Researcher: The site mixes charged side chains with hydrophobic patches and exposed backbone, so a binder has to balance polar pairing against nonpolar contact. The target is the T6SS immunity protein Tdi1 C-terminal domain-containing protein from Variovorax, possibly just one domain of it.

Target sequence: MTLDDLTVNFQHLQREKVLEDWAWLLGGDAVPILITAVGNAFVEDPSTGEVKLLDVGSPDVVPVAASASEFQDLLTQREFVLRFFDASLMVELLNTGQPLKAGQVFGFKRLPSLGGYYIVDNFEPTDIEVHFAVCGQLQAQTSHLAPGTEIRSVSIRDDGR

Starting minibinder, 87 residues: GEEKIYVEQQPLYKFLPRSEKRESQKELAEYVKEDVIEKGKDEFEFEINGVKGKIEATRSDDPDEPDIYFLKIKADNGIESELSVKI

This is the structural model for those sequences.
Amino acid sequence: MTLDDLTVNFQHLQREKVLEDWAWLLGGDAVPILITAVGNAFVEDPSTGEVKLLDVGSPDVVPVAASASEFQDLLTQREFVLRFFDASLMVELLNTGQPLKAGQVFGFKRLPSLGGYYIVDNFEPTDIEVHFAVCGQLQAQTSHLAPGTEIRSVSIRDDGR
Amino acid sequence: GEEKIYVEQQPLYKFLPRSEKRESQKELAEYVKEDVIEKGKDEFEFEINGVKGKIEATRSDDPDEPDIYFLKIKADNGIESELSVKI
């Protein structure tokens, strides 16, 4: 399994719009520099050069590197790649025979912040733009609610592309 | 069956890779199976990923969700979490 197996190409999308539904958490200026096949994103802060990981399911914003150059060095380190690109989960997902098509990630059926588990049955191939838009809108509407609050309805905007 | 969805606060798992969060979820479910279900405790000590503390467990009173347990977690490092486990 290589780094290419753990990342997805998103050149068909506008970089400035991929994470627009995450601005409430990331700020409006964060730029996606890599998208993992399990639906997380590494982002760069253009003012500082800092690289962070957006963990869509928690959600978390995890500091990773002080610069894109330091991040590129980390990508050569096997332990970093195995941990932060979730290689063991990817092996299990691929062993279920579910291929990703171009432009897709393994997205959550149910977000972990809403009780979903990190098991293969909780993932499905999902278009990159749909995954980040839907999860971003769900997390924006739910992340401020008290734990134990029952979610009865949420609004998801259809952006149409 | 339509499942109910609840907001969970997961600071105990924050900043971990998914594989480590997944392992922590498995360990927590084992505590519920052993200490709550088998032993009948509603409060117990835990150690997960080197973090120790206490958990208060309450079974859902919803007859449609009898397998859901709500956990209030107070870690010795000061982290507090509230989340659910489905058994």
């Amino acid at each position: 399994m290589t780094l290419d197996d753990l990342t997805v190409n998103f050149q068909h999308l506008q970089r400035e719009k991929v994470l627009e539904d995450w601005a409430w958490l990331l700020g409006g200026d964060a730029v996606p520099i890599l998208i993992t096949a399990v639906g997380n994103a590494f982002v760069e802060d253009p003012s500082t050069g800092e690289v962070k990981l957006l963990d869509v399911g928690s959600p978390d914003v995890v500091p990773v590197a002080a610069s894109a150059s330091e991040f590129q060095d980390l990508l050569t380190q096997r332990e970093f790649v195995l941990r932060f690109f979730d290689a063991s989960l990817m092996v299990e997902l691929l062993n279920t025979g579910q291929p990703l098509k171009a432009g897709q990630v393994f997205g959550f059926k149910r977000l972990p912040s809403l009780g979903g588990y990190y098991i293969v049955d909780n993932f499905e191939p999902t278009d990159i733009e749909v995954h980040f838009a839907v999860c971003g809108q769900l997390q924006a509407q739910t992340s401020h609610l008290a734990p134990g609050t029952e979610i009865r309805s949420v609004s998801i905007r259809d952006d149409g592309r | 069956g339509e499942e109910k969805i609840y907001v969970e606060q997961q600071p105990l798992y924050k900043f971990l890779p998914r594989s480590e969060k997944r392992e922590s979820q498995k360990e927590l479910a084992e505590y519920v199976k052993e200490d709550v279900i088998e032993k009948g405790k509603d409060e117990f000590e835990f150690e997960i990923n080197g973090v120790k503390g206490k958990i208060e467990a309450t079974r859902s009173d919803d007859p449609d969700e009898p397998d859901i347990y709500f956990l209030k977690i107070k870690a010795d490092n000061g982290i507090e979490s509230e989340l659910s486990v489905k058994i």

What kind of evidence is there?

Modeller: Every complex is a computed model, so structures and binding outcomes alike are predictions, not measurements. Each round makes one mutation in the best design so far and is compared with it.

Researcher: Round one is Q25F, in the binder's first helix. Gln25 hydrogen-bonds to the backbone of target Gly116 and Tyr118 and rests against Tyr117 and Tyr118. What happens?

Modeller: Computed binding goes down, and no reliable complex emerges. A phenyl ring cannot make those hydrogen bonds, which may be the cost.

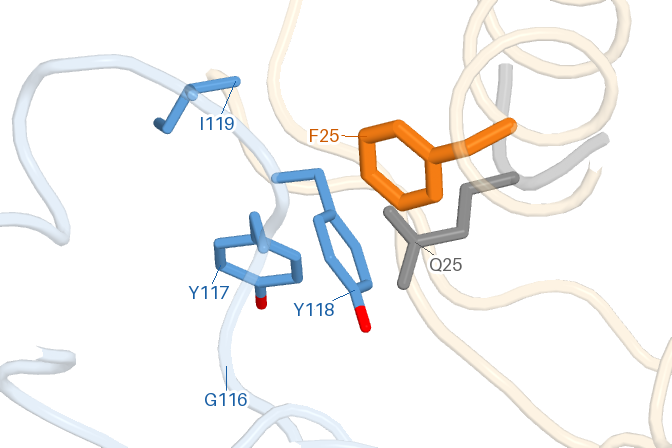
Q25F beside target Gly116, Tyr117 and Tyr118, with the old side chain gray, the new one orange and target residues blue. Only one of the repeated predictions is pictured each time, with dashes for its possible hydrogen bonds; the description keeps to bonds found in a majority of the models.

Researcher: In the same helix, Glu20 forms a salt bridge with target Arg83. How does E20F fare?

Modeller: It lowers computed binding, again leaving the binder's placement uncertain. Arg83 presumably misses its oppositely charged partner.

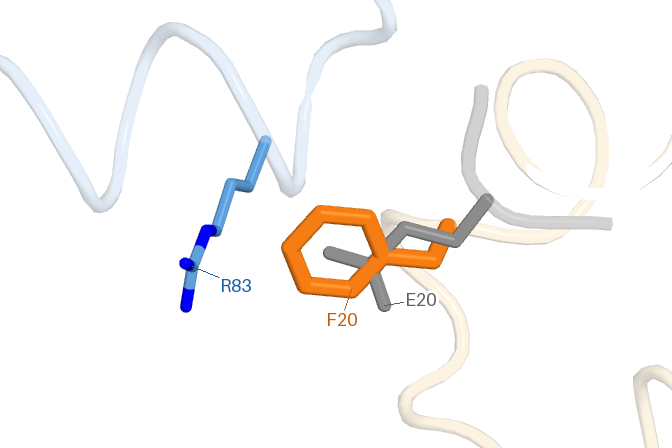
E20F with target Arg83.

Researcher: Its neighbour Lys21 forms salt bridges with target Asp55 and Asp60, hydrogen-bonds to Ser58 and lies against Tyr118. What about K21Q?

Modeller: Computed binding goes down, with no trustworthy model of the new contacts. Glutamine can donate hydrogen bonds, but the two aspartates probably call for a positive charge.

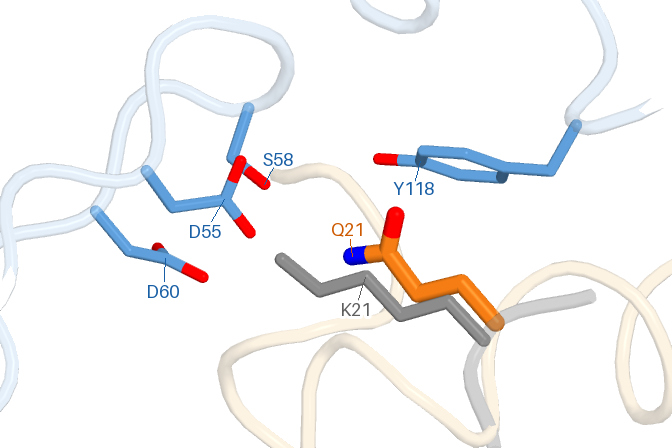
K21Q, overlaid on the earlier design's pose, near target Asp55, Ser58, Asp60 and Tyr118.

Researcher: R18M is also in that helix. Arg18 hydrogen-bonds to target Asn40 and the Val38 backbone, binds Asp86 through its own backbone, and contacts Val38, Asp86, Phe108 and Tyr118.

Modeller: Computed binding goes up sharply, and this becomes the best design so far. Met18 gives up the side-chain hydrogen bonds, keeps the backbone one, and nestles among target Val38, Leu89, Phe108, Tyr118 and Phe123. That largely hydrophobic pocket likely suits a flexible nonpolar chain better than a charge that must shed water. Binder Ser19 and Ser84 also gain hydrogen bonds, to target Asp86 and Tyr117 respectively.

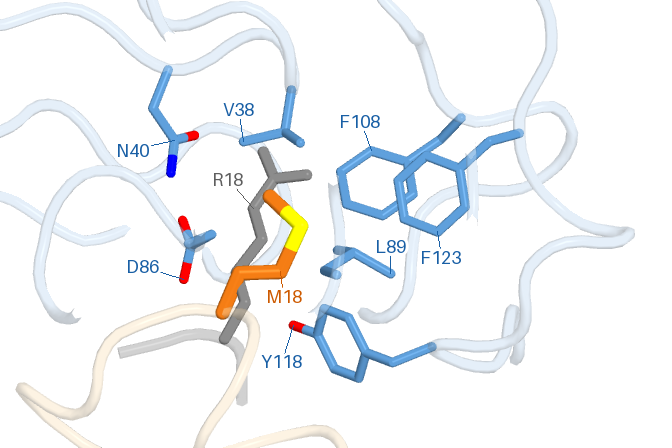
R18M among target Val38, Asn40, Asp86, Leu89, Phe108, Tyr118 and Phe123.

Researcher: With Met18 in place, what does Y6N do? Tyr6, in the binder's N-terminal loop, leans on target Gly148 and Glu150.

Modeller: Computed binding is essentially unchanged, so Tyr6 stays. Asn6 only grazes the target loops, and small gains and losses occur elsewhere. The ring seems to contribute little.

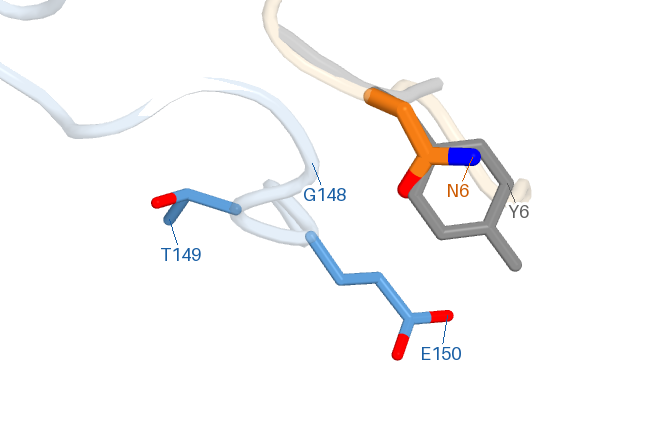
Y6N beside target Gly148, Thr149 and Glu150.

Researcher: Back in the helix, Arg22 forms a salt bridge with target Glu92, touches Tyr118 and hydrogen-bonds to its backbone. And R22L?

Modeller: Down goes computed binding. Leu22 contacts target Leu89, Tyr118, Ile119, Val120 and Phe123, but both polar links vanish, and binder Glu23 now sits near the like-charged Glu92. The extra hydrophobic contact apparently cannot make up for that.

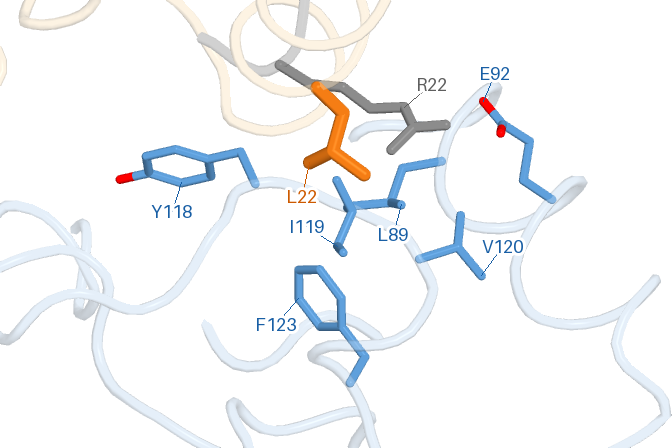
R22L with target Leu89, Glu92, Tyr118, Ile119, Val120 and Phe123.

Researcher: Pro17, in the loop just before the helix, sits against target Arg83 and Phe84. How does P17K turn out?

Modeller: Computed binding goes down steeply. Lys17 keeps both contacts and reaches target Leu53, while binder Ser19 loses its side-chain hydrogen bond to Asp86. Proline's rigidity may position the start of the helix, and a positive charge near Arg83 may be unwelcome.

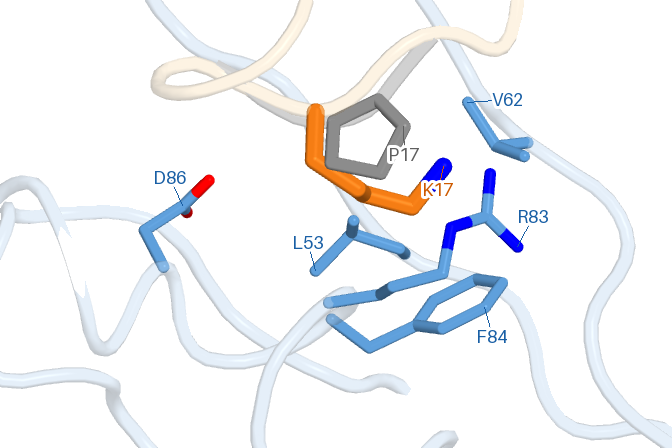
P17K near target Leu53, Val62, Arg83, Phe84 and Asp86.

Researcher: Ser19 itself touches target Asp86 and hydrogen-bonds to it through both backbone and side chain. What follows from S19K?

Modeller: A drop in computed binding. Lys19 forms no salt bridge with Asp86 and merely brushes Arg83, while binder Glu20 ends up close to Asp86, acid beside acid. A long side chain probably disturbs how the helix seats.

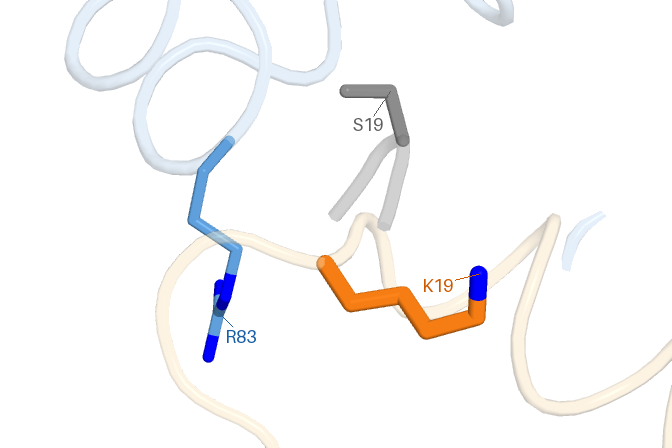
S19K near target Arg83, with the old binder overlaid on the new pose.

Researcher: R22P replaces the arginine that links to target Glu92 and the Tyr118 backbone. What is the result?

Modeller: Computed binding goes far down, and the binder finds no convincing placement. Like leucine, proline lacks those polar links, and it probably distorts the helix too.

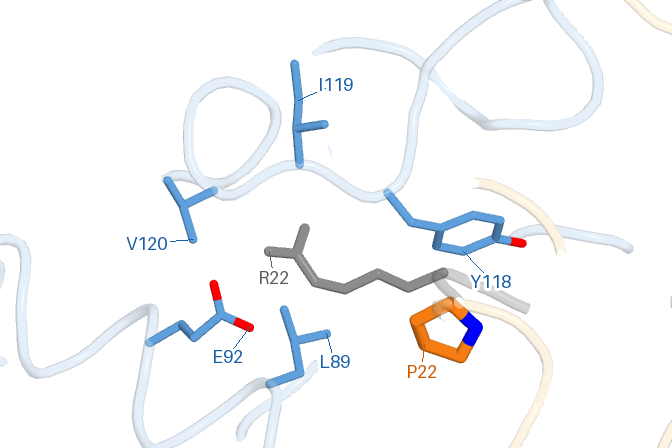
R22P, overlaid on the earlier design's pose, near target Leu89, Glu92 and Tyr118.

Researcher: What about K21L? In the best design so far, Lys21 pairs with target Asp55, hydrogen-bonds to Ser58 and touches Tyr118.

Modeller: The loss in computed binding is large. Leu21 retains only the Tyr118 contact, and binder Ser19 loses both hydrogen bonds to Asp86. As with glutamine, the missing charge is the likely cause.

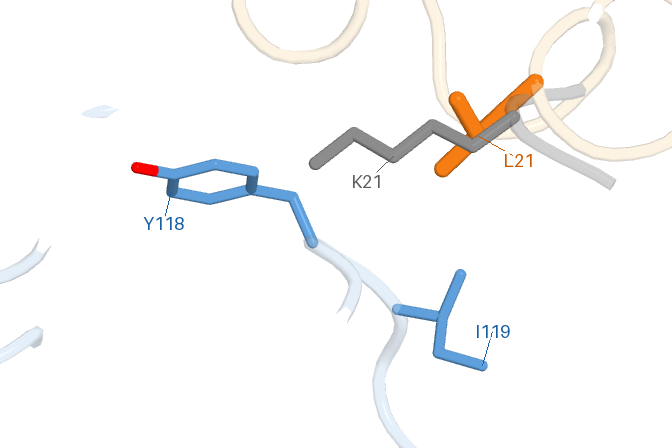
K21L near target Tyr118 and Ile119, with the old binder overlaid on the new pose.

Researcher: S19F puts a ring where the serine hydrogen-bonds to target Asp86. How does that go?

Modeller: Computed binding goes down heavily, and the model cannot settle on a complex. Together with lysine, this suggests there is little room for bulk here.

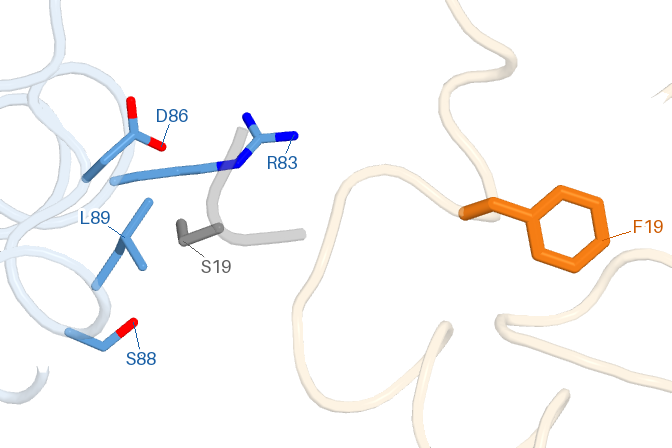
S19F, overlaid on the earlier design's pose, near target Arg83, Asp86, Ser88 and Leu89.

Researcher: Q9N shortens a side chain in the N-terminal loop. Gln9 hydrogen-bonds to the backbone of target Leu145 and touches Pro147.

Modeller: Computed binding goes up, and Asn9 joins Met18 in the best design so far. It keeps the Pro147 contact but loses the hydrogen bond, while binder Gln10 switches its own from the target's Pro112 backbone to Tyr118. The loop may settle more comfortably, though the contacts don't clearly explain the gain.

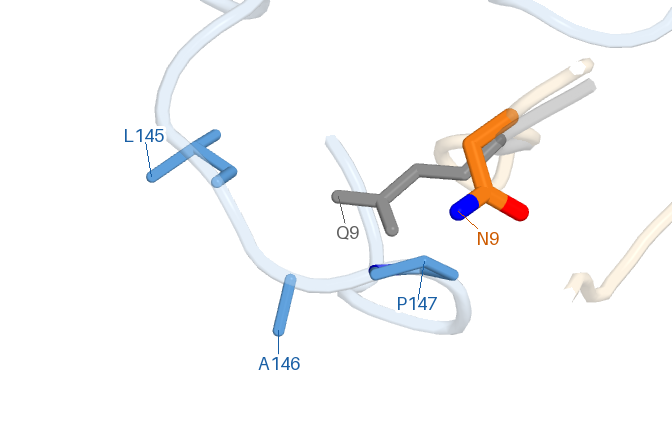
Q9N beside target Leu145, Ala146 and Pro147.

Researcher: On that background, Lys21 pairs with target Asp55 and touches Tyr118. What does K21Y give?

Modeller: A steep fall in computed binding. Tyr21 touches Tyr118 but cannot form the salt bridge, and binder Gln10 and Ser19 each lose a hydrogen bond. An aromatic ring appears to be no substitute for the charge.

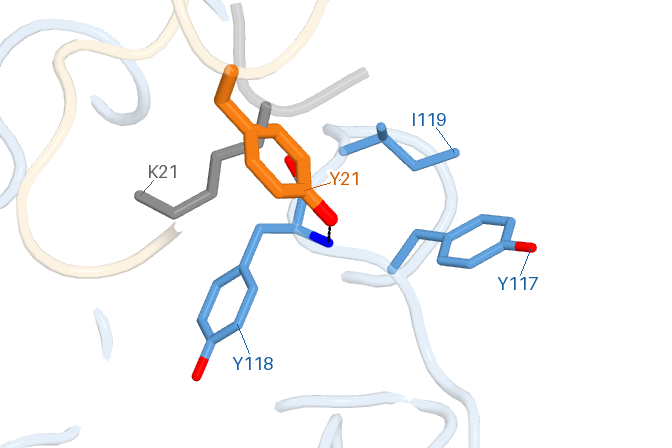
K21Y near target Tyr117, Tyr118 and Ile119, with the old binder overlaid on the new pose.

Researcher: Phe15, in the loop leading to the helix, contacts target Asp60, Val62 and Pro63, and its backbone hydrogen-bonds to Asp60. And F15M?

Modeller: Computed binding holds about level, so the mutation is not kept. Met15 preserves the backbone bond and the Pro63 contact, which suggests the ring's other contacts are dispensable.

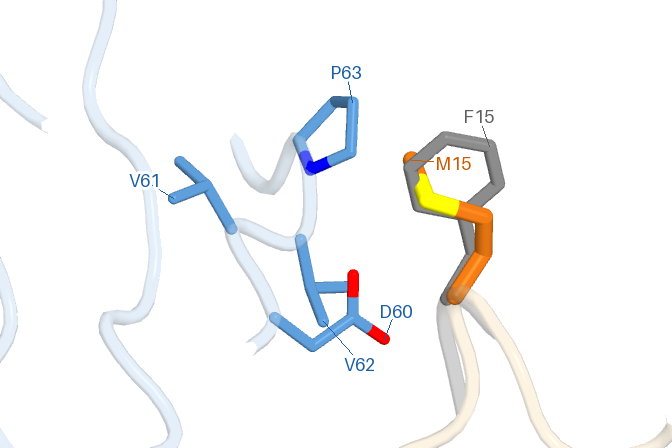
F15M beside target Asp60, Val61, Val62 and Pro63.

Researcher: Binder Lys86, in the fourth strand, rests on target Tyr117. What happens with K86H?

Modeller: Computed binding goes down a long way. His86 still touches Tyr117 and adds a backbone hydrogen bond to it, so the local contacts don't explain the loss. Changes farther off might contribute: binder Tyr6 and Val7 lose contact with target Gly148 and Ala146 respectively, and binder Gln10 returns from Tyr118 to Pro112.

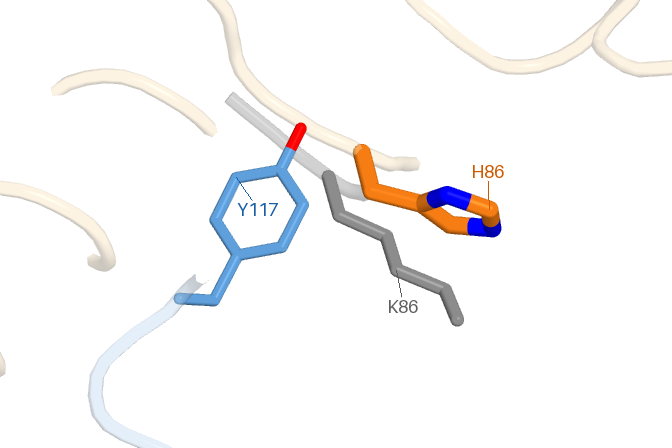
K86H with target Tyr117.

Researcher: F15N puts a small polar residue where the ring meets target Asp60, Val62 and Pro63. How does it compare?

Modeller: It sends computed binding up and is carried forward. Asn15 keeps the Asp60 backbone bond and the Pro63 contact. Binder Ser19 gains a hydrogen bond to the target's Arg83 backbone and loses its side-chain bond to Asp86, and Met18 loses its backbone bond there. Methionine made the same contacts at position 15 without a gain, so the reason is unclear; asparagine may favor the loop's shape.

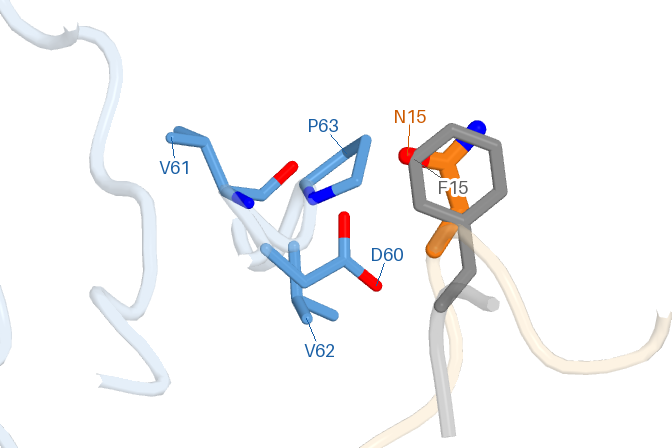
F15N beside target Asp60, Val61, Val62 and Pro63.

Researcher: Lys21 now bridges target Asp55 and Asp60 and touches Tyr118. What about K21T?

Modeller: Computed binding goes down sharply, with no dependable pose. Threonine is short and neutral, so like the other replacements it presumably leaves the aspartates without a counter-charge.

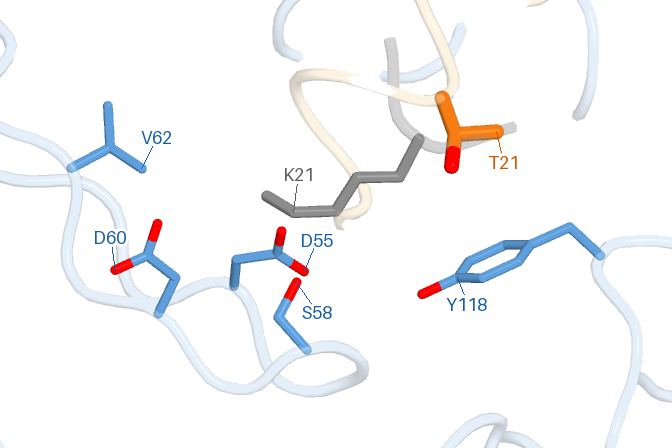
K21T, overlaid on the earlier design's pose, near target Asp55, Ser58, Asp60 and Tyr118.

Researcher: Val85, in the binder's fourth strand, only just reaches target Tyr117. What does V85W do?

Modeller: It brings computed binding down. Trp85 does lie against Tyr117, and binder Lys86 gains a backbone bond to it, but binder Ile68 loses its contact with that tyrosine and Ser84 its hydrogen bond. The large ring may displace more useful interactions.

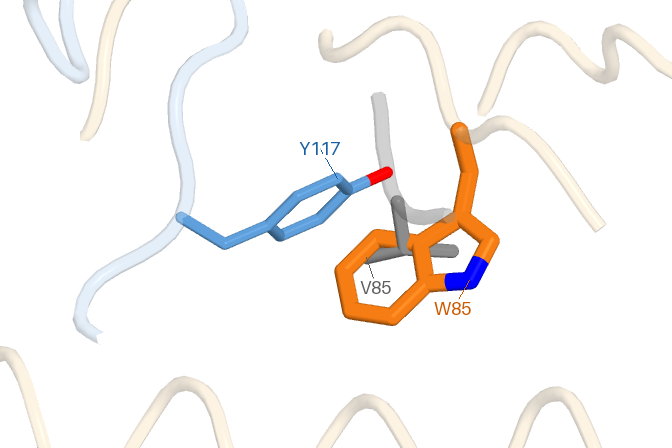
V85W near target Tyr117, with the old binder overlaid on the new pose.

Researcher: Which design is best overall?

Modeller: The one carrying Q9N, F15N and R18M. Its computed binding is far above the start's, and its interface is modelled with confidence.

Final sequence: GEEKIYVENQPLYKNLPMSEKRESQKELAEYVKEDVIEKGKDEFEFEINGVKGKIEATRSDDPDEPDIYFLKIKADNGIESELSVKI

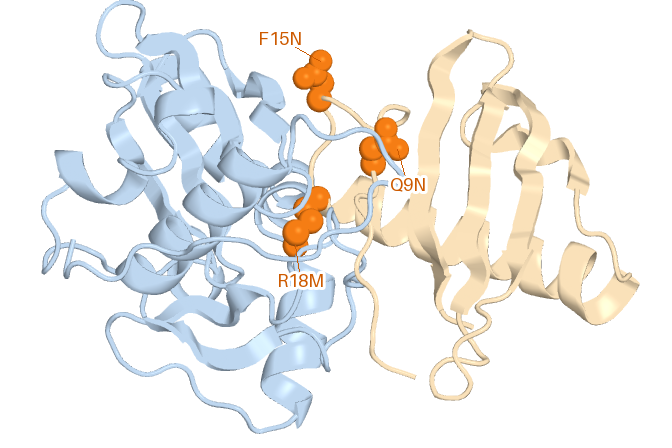
The whole final complex, target pale blue and binder pale orange, with side chains that differ from the start as orange spheres.

Researcher: So what does this target want from a binder?

Modeller: The predictions favor a nonpolar methionine at binder position 18, against target Val38, Phe108 and Tyr118; that mutation gives the largest gain. Around it they favor polar partners: Lys21 for target Asp55 and Asp60, Arg22 for Glu92, Glu20 for Arg83, and Gln25 for the Tyr118 backbone. Proline suits binder position 17, a small serine suits 19, and asparagine does well at 9 and 15.

Binder Ile5, Val7 and Glu8 also pair their backbones with the target loops around Ile151, Gly148 and Ser113, though no round tests them. The side chain at binder position 6 seems to matter less.

The predictions disfavor removing the charges at binder positions 20 to 22, bulk at 19, proline at 22, phenylalanine at 25, and tryptophan at 85 or histidine at 86 beside target Tyr117. Added hydrophobic contact is predicted to pay in the pocket around Met18, but not at the price of the neighbouring salt bridges.